A nanobody against a Pseudomonas VbhA domain protein, step by step

The target was an antitoxin VbhA domain-containing protein from Pseudomonas. The site lay on its helices, where acidic side chains bordered a patch of aromatic and aliphatic residues.

Target sequence: MFDHRKQEKLAAWRKLATQAQMRLDPEEQYDELLTAADEMEEQGLITSAEWRQLVRDAGNVFTGDTRRTNG

Starting nanobody (VHH) sequence: QVQLVESGGGMVQPGGSLRLSCAASGFTFDEHRMSWVRRAPGKGPEWVSTIGPLGDVTSYAESVEGRFTISRDNAKNTLYLQMNSLKPEDTALYYCAKVARGLGAHTYDYWGQGTQVTVSS

In silico complex, binder last:
């Protein structure tokens, strides 16, 4: 189903996507999420369909941009 | 072969509006972030706006926030920039830029020829 490297990379990606305490501005966070997803697809760890789901999920971080990380 | 062709520039008075278009070909358009970058006379490139691959995430330079709207039509492989409330400081050559995958948001691997926007009374 997955190998350990795929599972580890996806878990790290999800942690990055869901951390409310990220100090990066929202554009930097989105950039890091997409960069990591691109790398996983290029390495063959995820399919194009999985990549597209990660991109949609990264957008949810941005739709939550009204959250005040310092507030 | 990647091609990006900008259009829609022109001369307008302050407060006016323009819509820029960028026709894209030679790559899978909906797999890439796209940006608008501008270059004013005698100045280096200035990032204007970026849109995510699916069109749901957008970001803007502070100087254009609230006046410019980036959008994309992935079925037509076209990127847009709606520019409202134009100011003389918006005068520049506007480029459509393809964001390179895996290298960060401000690494552009292909650019169009640019379309000139001139805002003057």
């Amino acid at each position: 189903m997955f190998d350990h490297r795929k599972q580890e990379k996806l878990a790290a990606w999800r942690k990055l996507a869901t951390q409310a305490q990220m100090r990066l501005d929202p554009e930097e966070q989105y950039d890091e999420l997409l960069t990591a997803a691109d790398e996983m697809e290029e390495q063959g760890l995820i399919t194009s369909a999985e990549w597209r789901q990660l991109v949609r999920d990264a957008g949810n971080v941005f739709t939550g941009d009204t959250r005040r990380t310092n507030g | 072969q990647v091609q990006l062709v900008e259009s829609g520039g022109g001369m307008v008075q302050p407060g006016g509006s323009l819509r820029l278009s960028c026709a894209a070909s030679g790559f899978t358009f909906d797999e890439h972030r796209m940006s608008w970058v501008r270059r004013a006379p005698g100045k280096g490139p200035e990032w204007v706006s970026t849109i995510g691959p699916l069109g749901d995430v957008t970001s803007y330079a502070e100087s254009v926030e609230g006046r410019f709207t980036i959008s994309r039509d992935n079925a037509k492989n076209t990127l847009y920039l709606q520019m409202n409330s134009l100011k003389p400081e918006d005068t520049a050559l506007y480029y459509c830029a393809k964001v390179a995958r895996g290298l960060g948001a401000h690494t552009y691997d292909y650019w169009g020829q640019g379309t000139q926007v001139t805002v003057s009374s």

All structures and effects on binding were computed by a model, not measured. Numbering ran sequentially along each chain and followed no antibody scheme.

At the start, all three of the binder's recognition loops, the CDRs, met the target. In CDR1, Asp30 formed a salt bridge with target Arg52, Glu31 lay against target Trp51, and Arg33 paired with target Asp31. CDR2 supplied nonpolar contacts through Pro53, Leu54 and Val57. In CDR3, Arg101 paired with target Asp38 and Glu41. Each step altered the working design, the best one found up to that point.

Step 1 combined R33N with A105H and came out far behind in the prediction. Binder Arg33 had bridged to target Asp31 and rested on target Leu34, while the backbone of binder Ala105 had hydrogen-bonded to the same aspartate. Asparagine, short and neutral, could not form that salt bridge. The variant could not be placed reliably on the target, however, so its contacts were unknown, and either substitution could have been responsible.

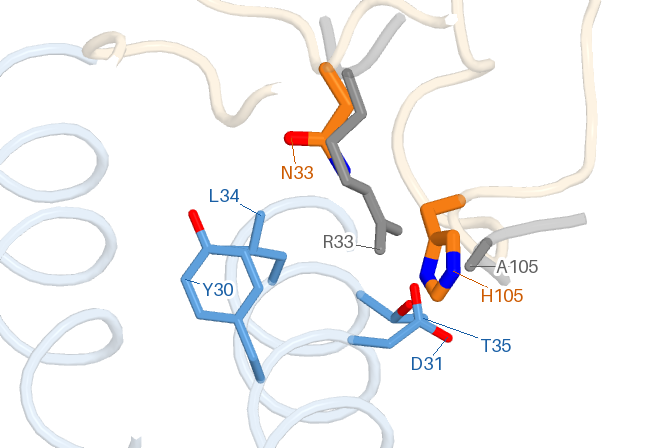
R33N and A105H near target Asp31 and Leu34, with old side chains in gray, new ones in orange and target residues in blue. Only one of the repeated predictions is pictured each time, with dashes for its possible hydrogen bonds; the text counts only contacts that most of the models share.

Step 2, R33K with R101L, also fell far behind the starting design. Both binder arginines had paired with target acids. Lysine kept the charge at position 33 but lacked arginine's broad hydrogen-bonding head, and leucine offered no charge to target Asp38 and Glu41. No dependable pose emerged, leaving lost charge pairing as a plausible inference.

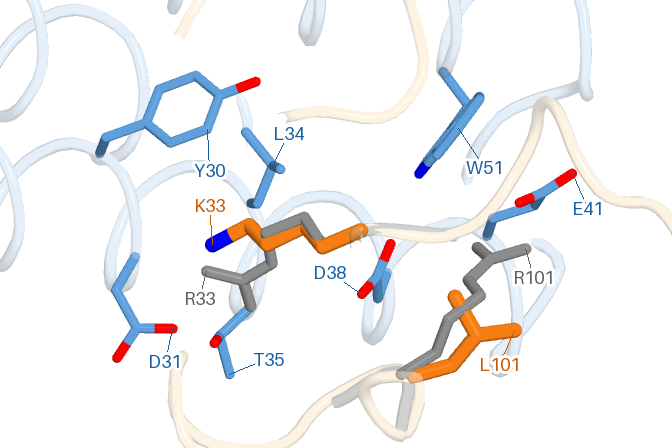
R101L and R33K laid onto the earlier design's pose, near target Asp31, Asp38 and Glu41.

In step 3, S59N and R101F came out behind. Binder Ser59 had touched target Glu27, and binder Arg101 had leaned on target Trp51 besides forming its salt bridges. Phenylalanine might have suited the tryptophan but could not complement the nearby acids. The new arrangement was too uncertain to check this.

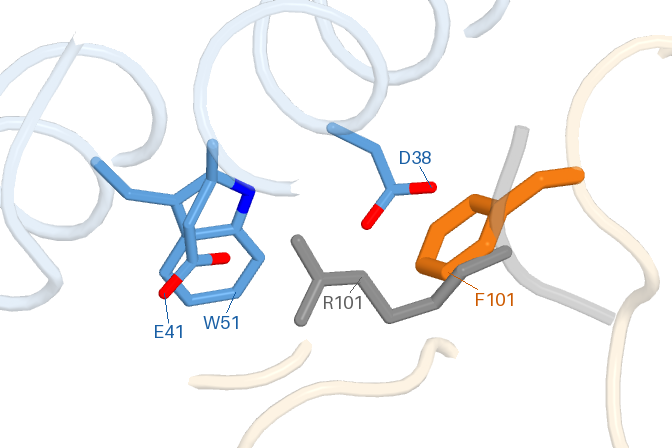
R101F beside target Asp38, Glu41 and Trp51.

Step 4 introduced P53A and T58S, and the prediction put it behind. Binder Pro53 had nestled against target Leu34, Trp51 and Val55, whereas binder Thr58 had made no lasting contact. Alanine offered less nonpolar surface and less backbone restraint, which made it the likelier cause, although the model found no convincing placement.

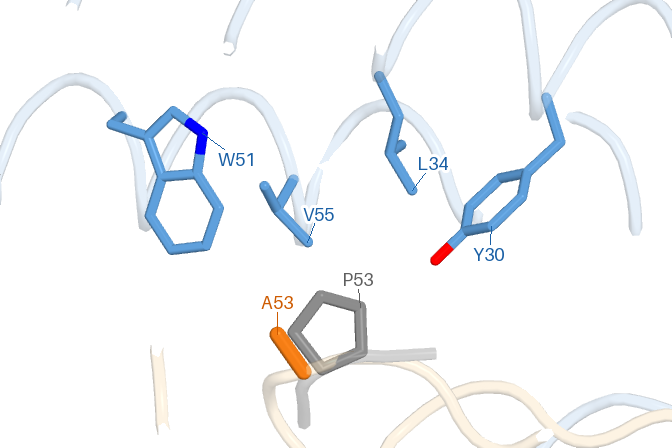
P53A among target Leu34, Trp51 and Val55.

Step 5 paired R33K with G102T and finished behind. The backbone of binder Gly102 had hydrogen-bonded to target Asp38, and a branched threonine may have distorted that part of the loop. Lysine may also have been a poorer partner for target Asp31. With the pose unresolved, neither explanation could be confirmed.

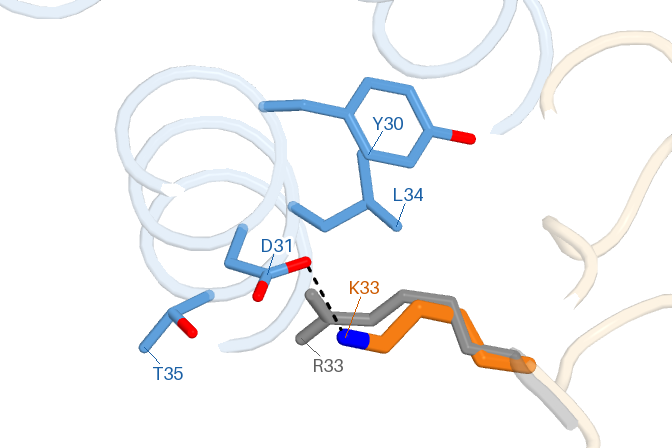
R33K near target Asp31, Leu34 and Thr35.

With R33F and V57M, step 6 landed far behind. Phenylalanine removed the positive charge facing target Asp31. Binder Val57 had fitted against target Tyr30, Gly59 and Phe62, where a longer, more flexible methionine may have sat less neatly. The replacements' own contacts could not be established.

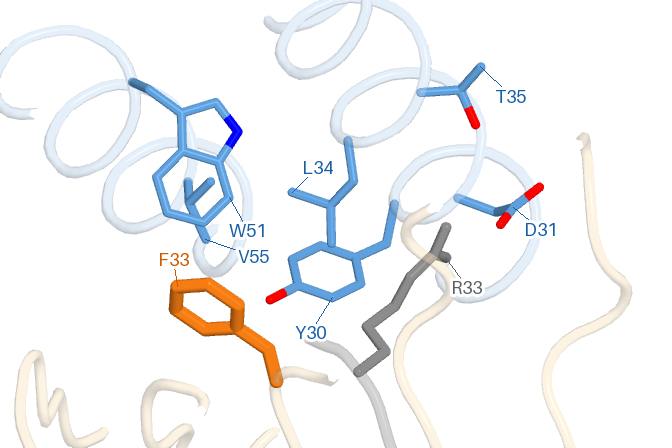
R33F near target Tyr30, Asp31 and Leu34.

Step 7 tried E31A and P53L, which came out far behind as well. Both original binder residues had touched target Trp51. Alanine shortened one side chain and leucine enlarged the other while freeing its backbone, so the fit around the tryptophan may have suffered. There was no trustworthy structure to inspect.

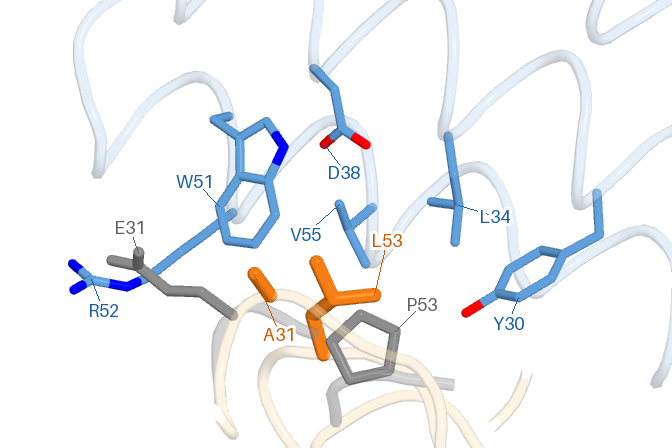
P53L and E31A around target Leu34, Trp51 and Val55.

Step 8, P53A with L54G, trailed by a wide margin. Binder Leu54 had covered target Val55 and Arg56, extending the contact made by binder Pro53. The variant's position was uncertain, but trimming both side chains probably stripped away packing and loosened CDR2. The larger setback than in step 4, which shared P53A, suggested a contribution from the leucine.

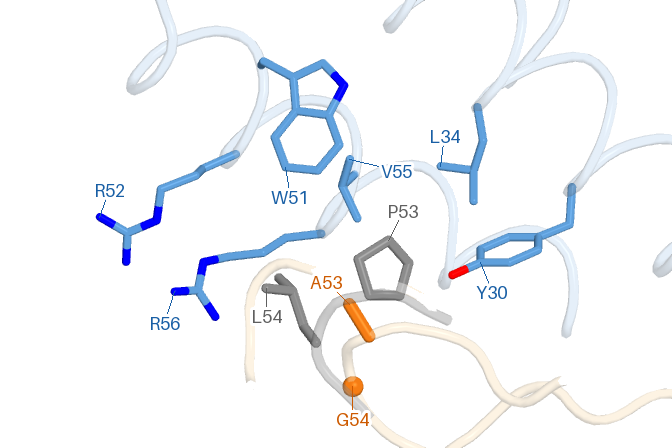
P53A and L54G near target Trp51, Val55 and Arg56.

In step 9, G52A and G104N came out behind. Binder Gly52 had only grazed target Tyr30, and binder Gly104 had brushed target Asp31 and Thr35. Such faint contacts explained little, and the variant had no settled pose. The glycines may have allowed a close approach or loop shapes that other residues disfavor.

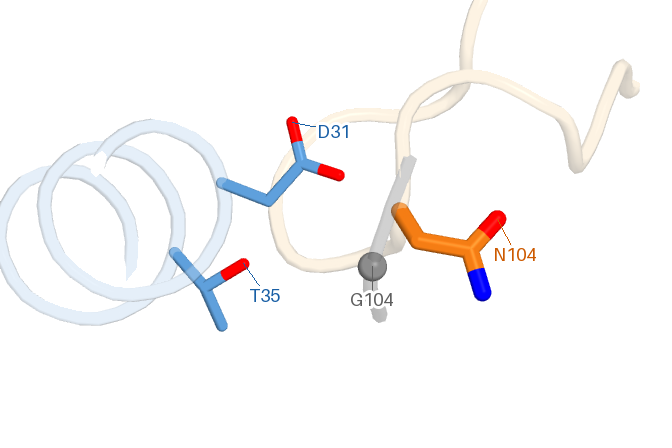
G104N beside target Asp31 and Thr35.

Step 10 brought D56K and R101I, and the prediction placed it far behind. Binder Asp56 had lain at the margin of the interface near target Arg56, which might have repelled a lysine. Isoleucine could not maintain the salt bridges to target Asp38 and Glu41. No reliable pose was found, and the starting sequence remained the working design.

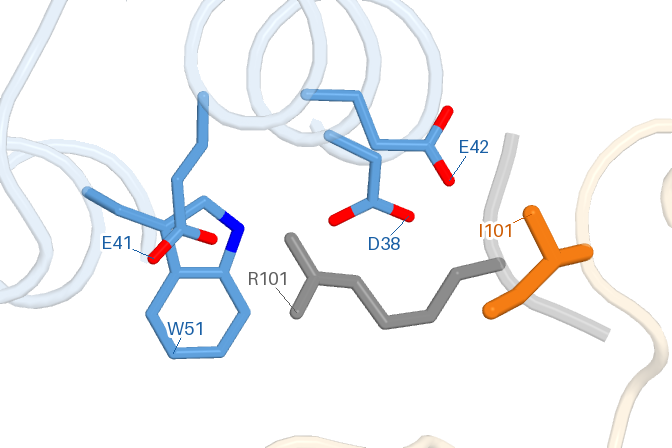
R101I laid onto the earlier design's pose, near target Asp38, Glu41 and Glu42.

Step 11 made D30L and E31Y and came out ahead in the prediction. Binder position 30 exchanged its salt bridge with target Arg52 for leucine packing against target Trp51. Binder Tyr31 kept contact with that tryptophan, lay against target Glu41, and hydrogen-bonded to target Glu41 and Ser48. Tyrosine plausibly suited this boundary, offering a ring to the nonpolar patch and a hydroxyl to its polar rim, though the credit belonged to the pair.

Elsewhere, binder Arg101 gained a salt bridge with target Glu42 and left target Trp51. Binder Ser59 lost contact with target Glu27, and binder Arg33 stopped packing against target Asp31 while keeping its salt bridge. Both substitutions entered the working design.

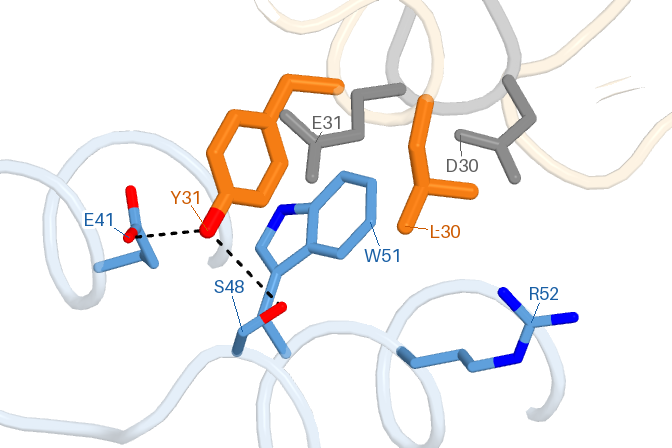
E31Y and D30L near target Glu41, Ser48, Trp51 and Arg52.

Step 12 changed the same positions with L30W and Y31I and fell far behind the new working design. Isoleucine had no hydroxyl for target Glu41 and Ser48, and a tryptophan may have been too bulky where leucine had met target Trp51. Both ideas remained inferences, since the variant could not be positioned with confidence.

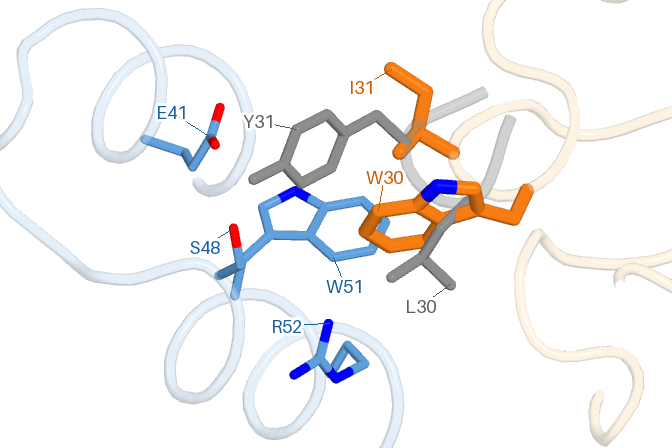
Y31I and L30W near target Glu41, Ser48 and Trp51.

Step 13, V57I with A100P, moved ahead. In the working design, binder Val57 had touched target Tyr30 and Phe62. Isoleucine, one carbon larger and still branched, kept both and regained target Gly59. Neither alanine nor proline at binder position 100 made steady contact, but proline may have stiffened CDR3 beside Arg101. Their contributions were not separated, and both were carried forward.

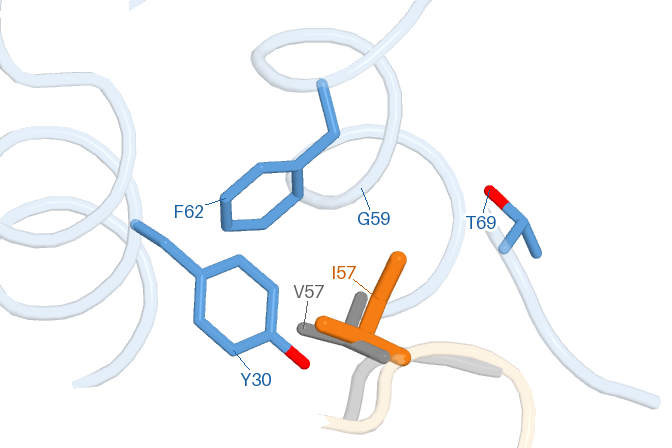
V57I near target Tyr30, Gly59 and Phe62.

In step 14, V99I and L103S came out ahead. Binder position 99 had no persistent target contact before or after, and position 103 only skimmed target Thr35 as either leucine or serine. The contacts did not explain the gain, which might have reflected a change in loop shape. Both substitutions joined the working design.

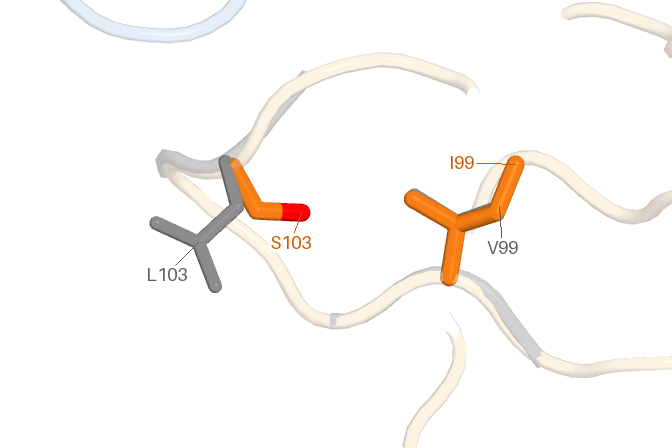
L103S and V99I, with no target residue close enough to be drawn.

Step 15 introduced R33S and D56S and dropped far behind. Binder Asp56 had scarcely met target Arg56, whereas binder Arg33 had still bridged to target Asp31 and rested on target Leu34. Losing the arginine's charge and reach seemed the likelier cause, consistent with earlier steps, although the variant's pose was uncertain.

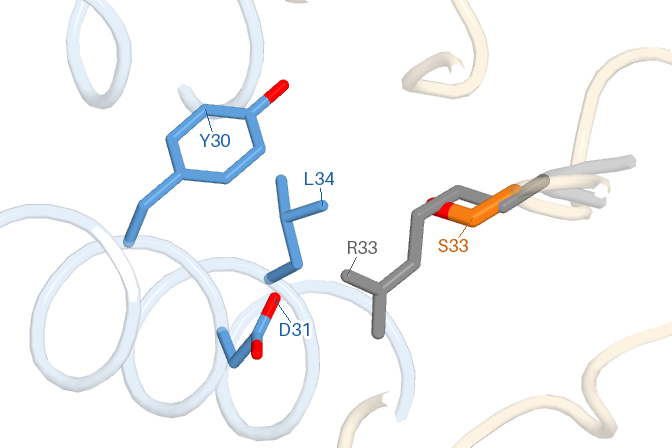
R33S near target Tyr30, Asp31 and Leu34.

For step 16, L54I with D56Y, the prediction put the variant far behind. Binder Ile54 kept leucine's contacts with target Arg52, Val55 and Arg56. Binder Tyr56 lay against target Arg56, Gly59 and Thr69, and its backbone hydrogen-bonded to that of target Asn70. Neighboring binder residues also engaged target Arg67, Arg68 and Asn70, but binder Pro53 lost target Leu34. The new contacts near the end of the target chain may have come at the expense of the central fit, a reminder that a broader interface need not fare better.

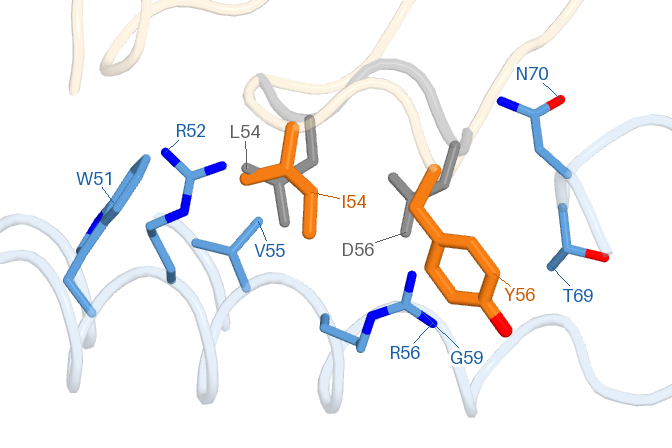
L54I and D56Y near target Val55, Arg56, Thr69 and Asn70.

Step 17 combined G52V and P53M and came out far behind. Binder Val52 pressed against target Tyr30, and binder Met53 touched the same target residues as proline had. The backbone of binder Gly102 gained a hydrogen bond to target Thr35, while binder Tyr31 lost its bond to target Ser48. These modest changes hardly accounted for so large a setback, though added bulk or the loss of proline's rigidity may have disturbed CDR2.

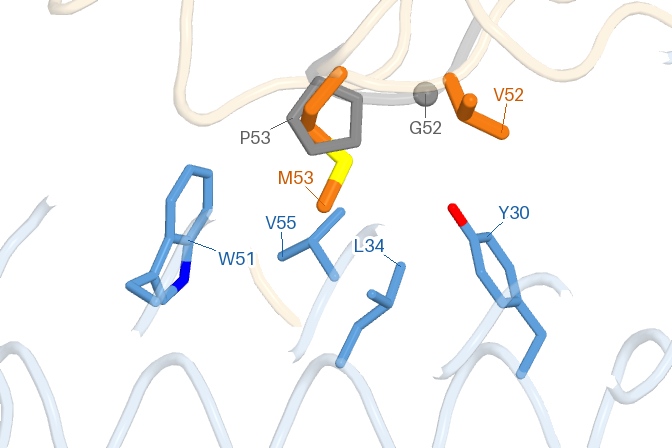
P53M and G52V near target Tyr30, Leu34, Trp51 and Val55.

The best design overall was the one from step 14, carrying D30L, E31Y, V57I, V99I, A100P and L103S. It came out far ahead of the start in the prediction, and its interface was modelled with moderate confidence.

Final sequence: QVQLVESGGGMVQPGGSLRLSCAASGFTFLYHRMSWVRRAPGKGPEWVSTIGPLGDITSYAESVEGRFTISRDNAKNTLYLQMNSLKPEDTALYYCAKIPRGSGAHTYDYWGQGTQVTVSS

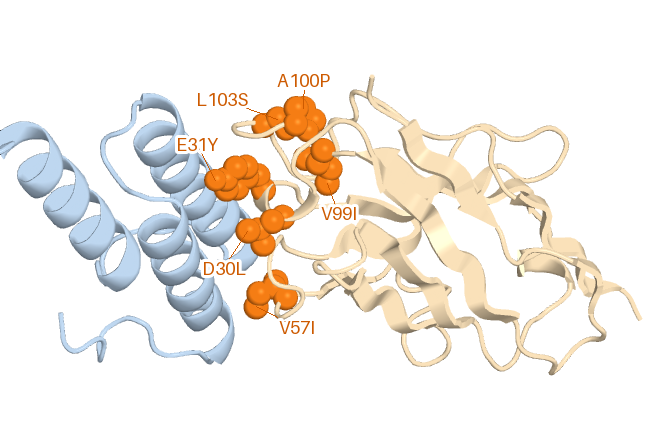
The whole final complex, with the target in pale blue, the binder in pale orange and side chains that differ from the start as orange spheres.

Because substitutions always came in pairs, the preferences at single positions remained inferences. The predictions favored arginines facing the target's acids, with binder Arg33 at target Asp31 and binder Arg101 at target Asp38, Glu41 and Glu42. Around target Trp51, they favored a medium-sized nonpolar leucine at binder position 30 together with a tyrosine at 31, able to hydrogen-bond to target Glu41 and Ser48. In CDR2, they favored a rigid Pro53 against target Leu34, Trp51 and Val55, an aliphatic Leu54 beside it, and a branched Ile57 against target Tyr30, Gly59 and Phe62.

The changes to avoid, according to the same predictions, were replacing either binder arginine (even with lysine at 33), exchanging binder Pro53 for a smaller or larger residue, and adding side chains to binder Gly52, Gly102 or Gly104. Every variant containing one of these changes came out behind.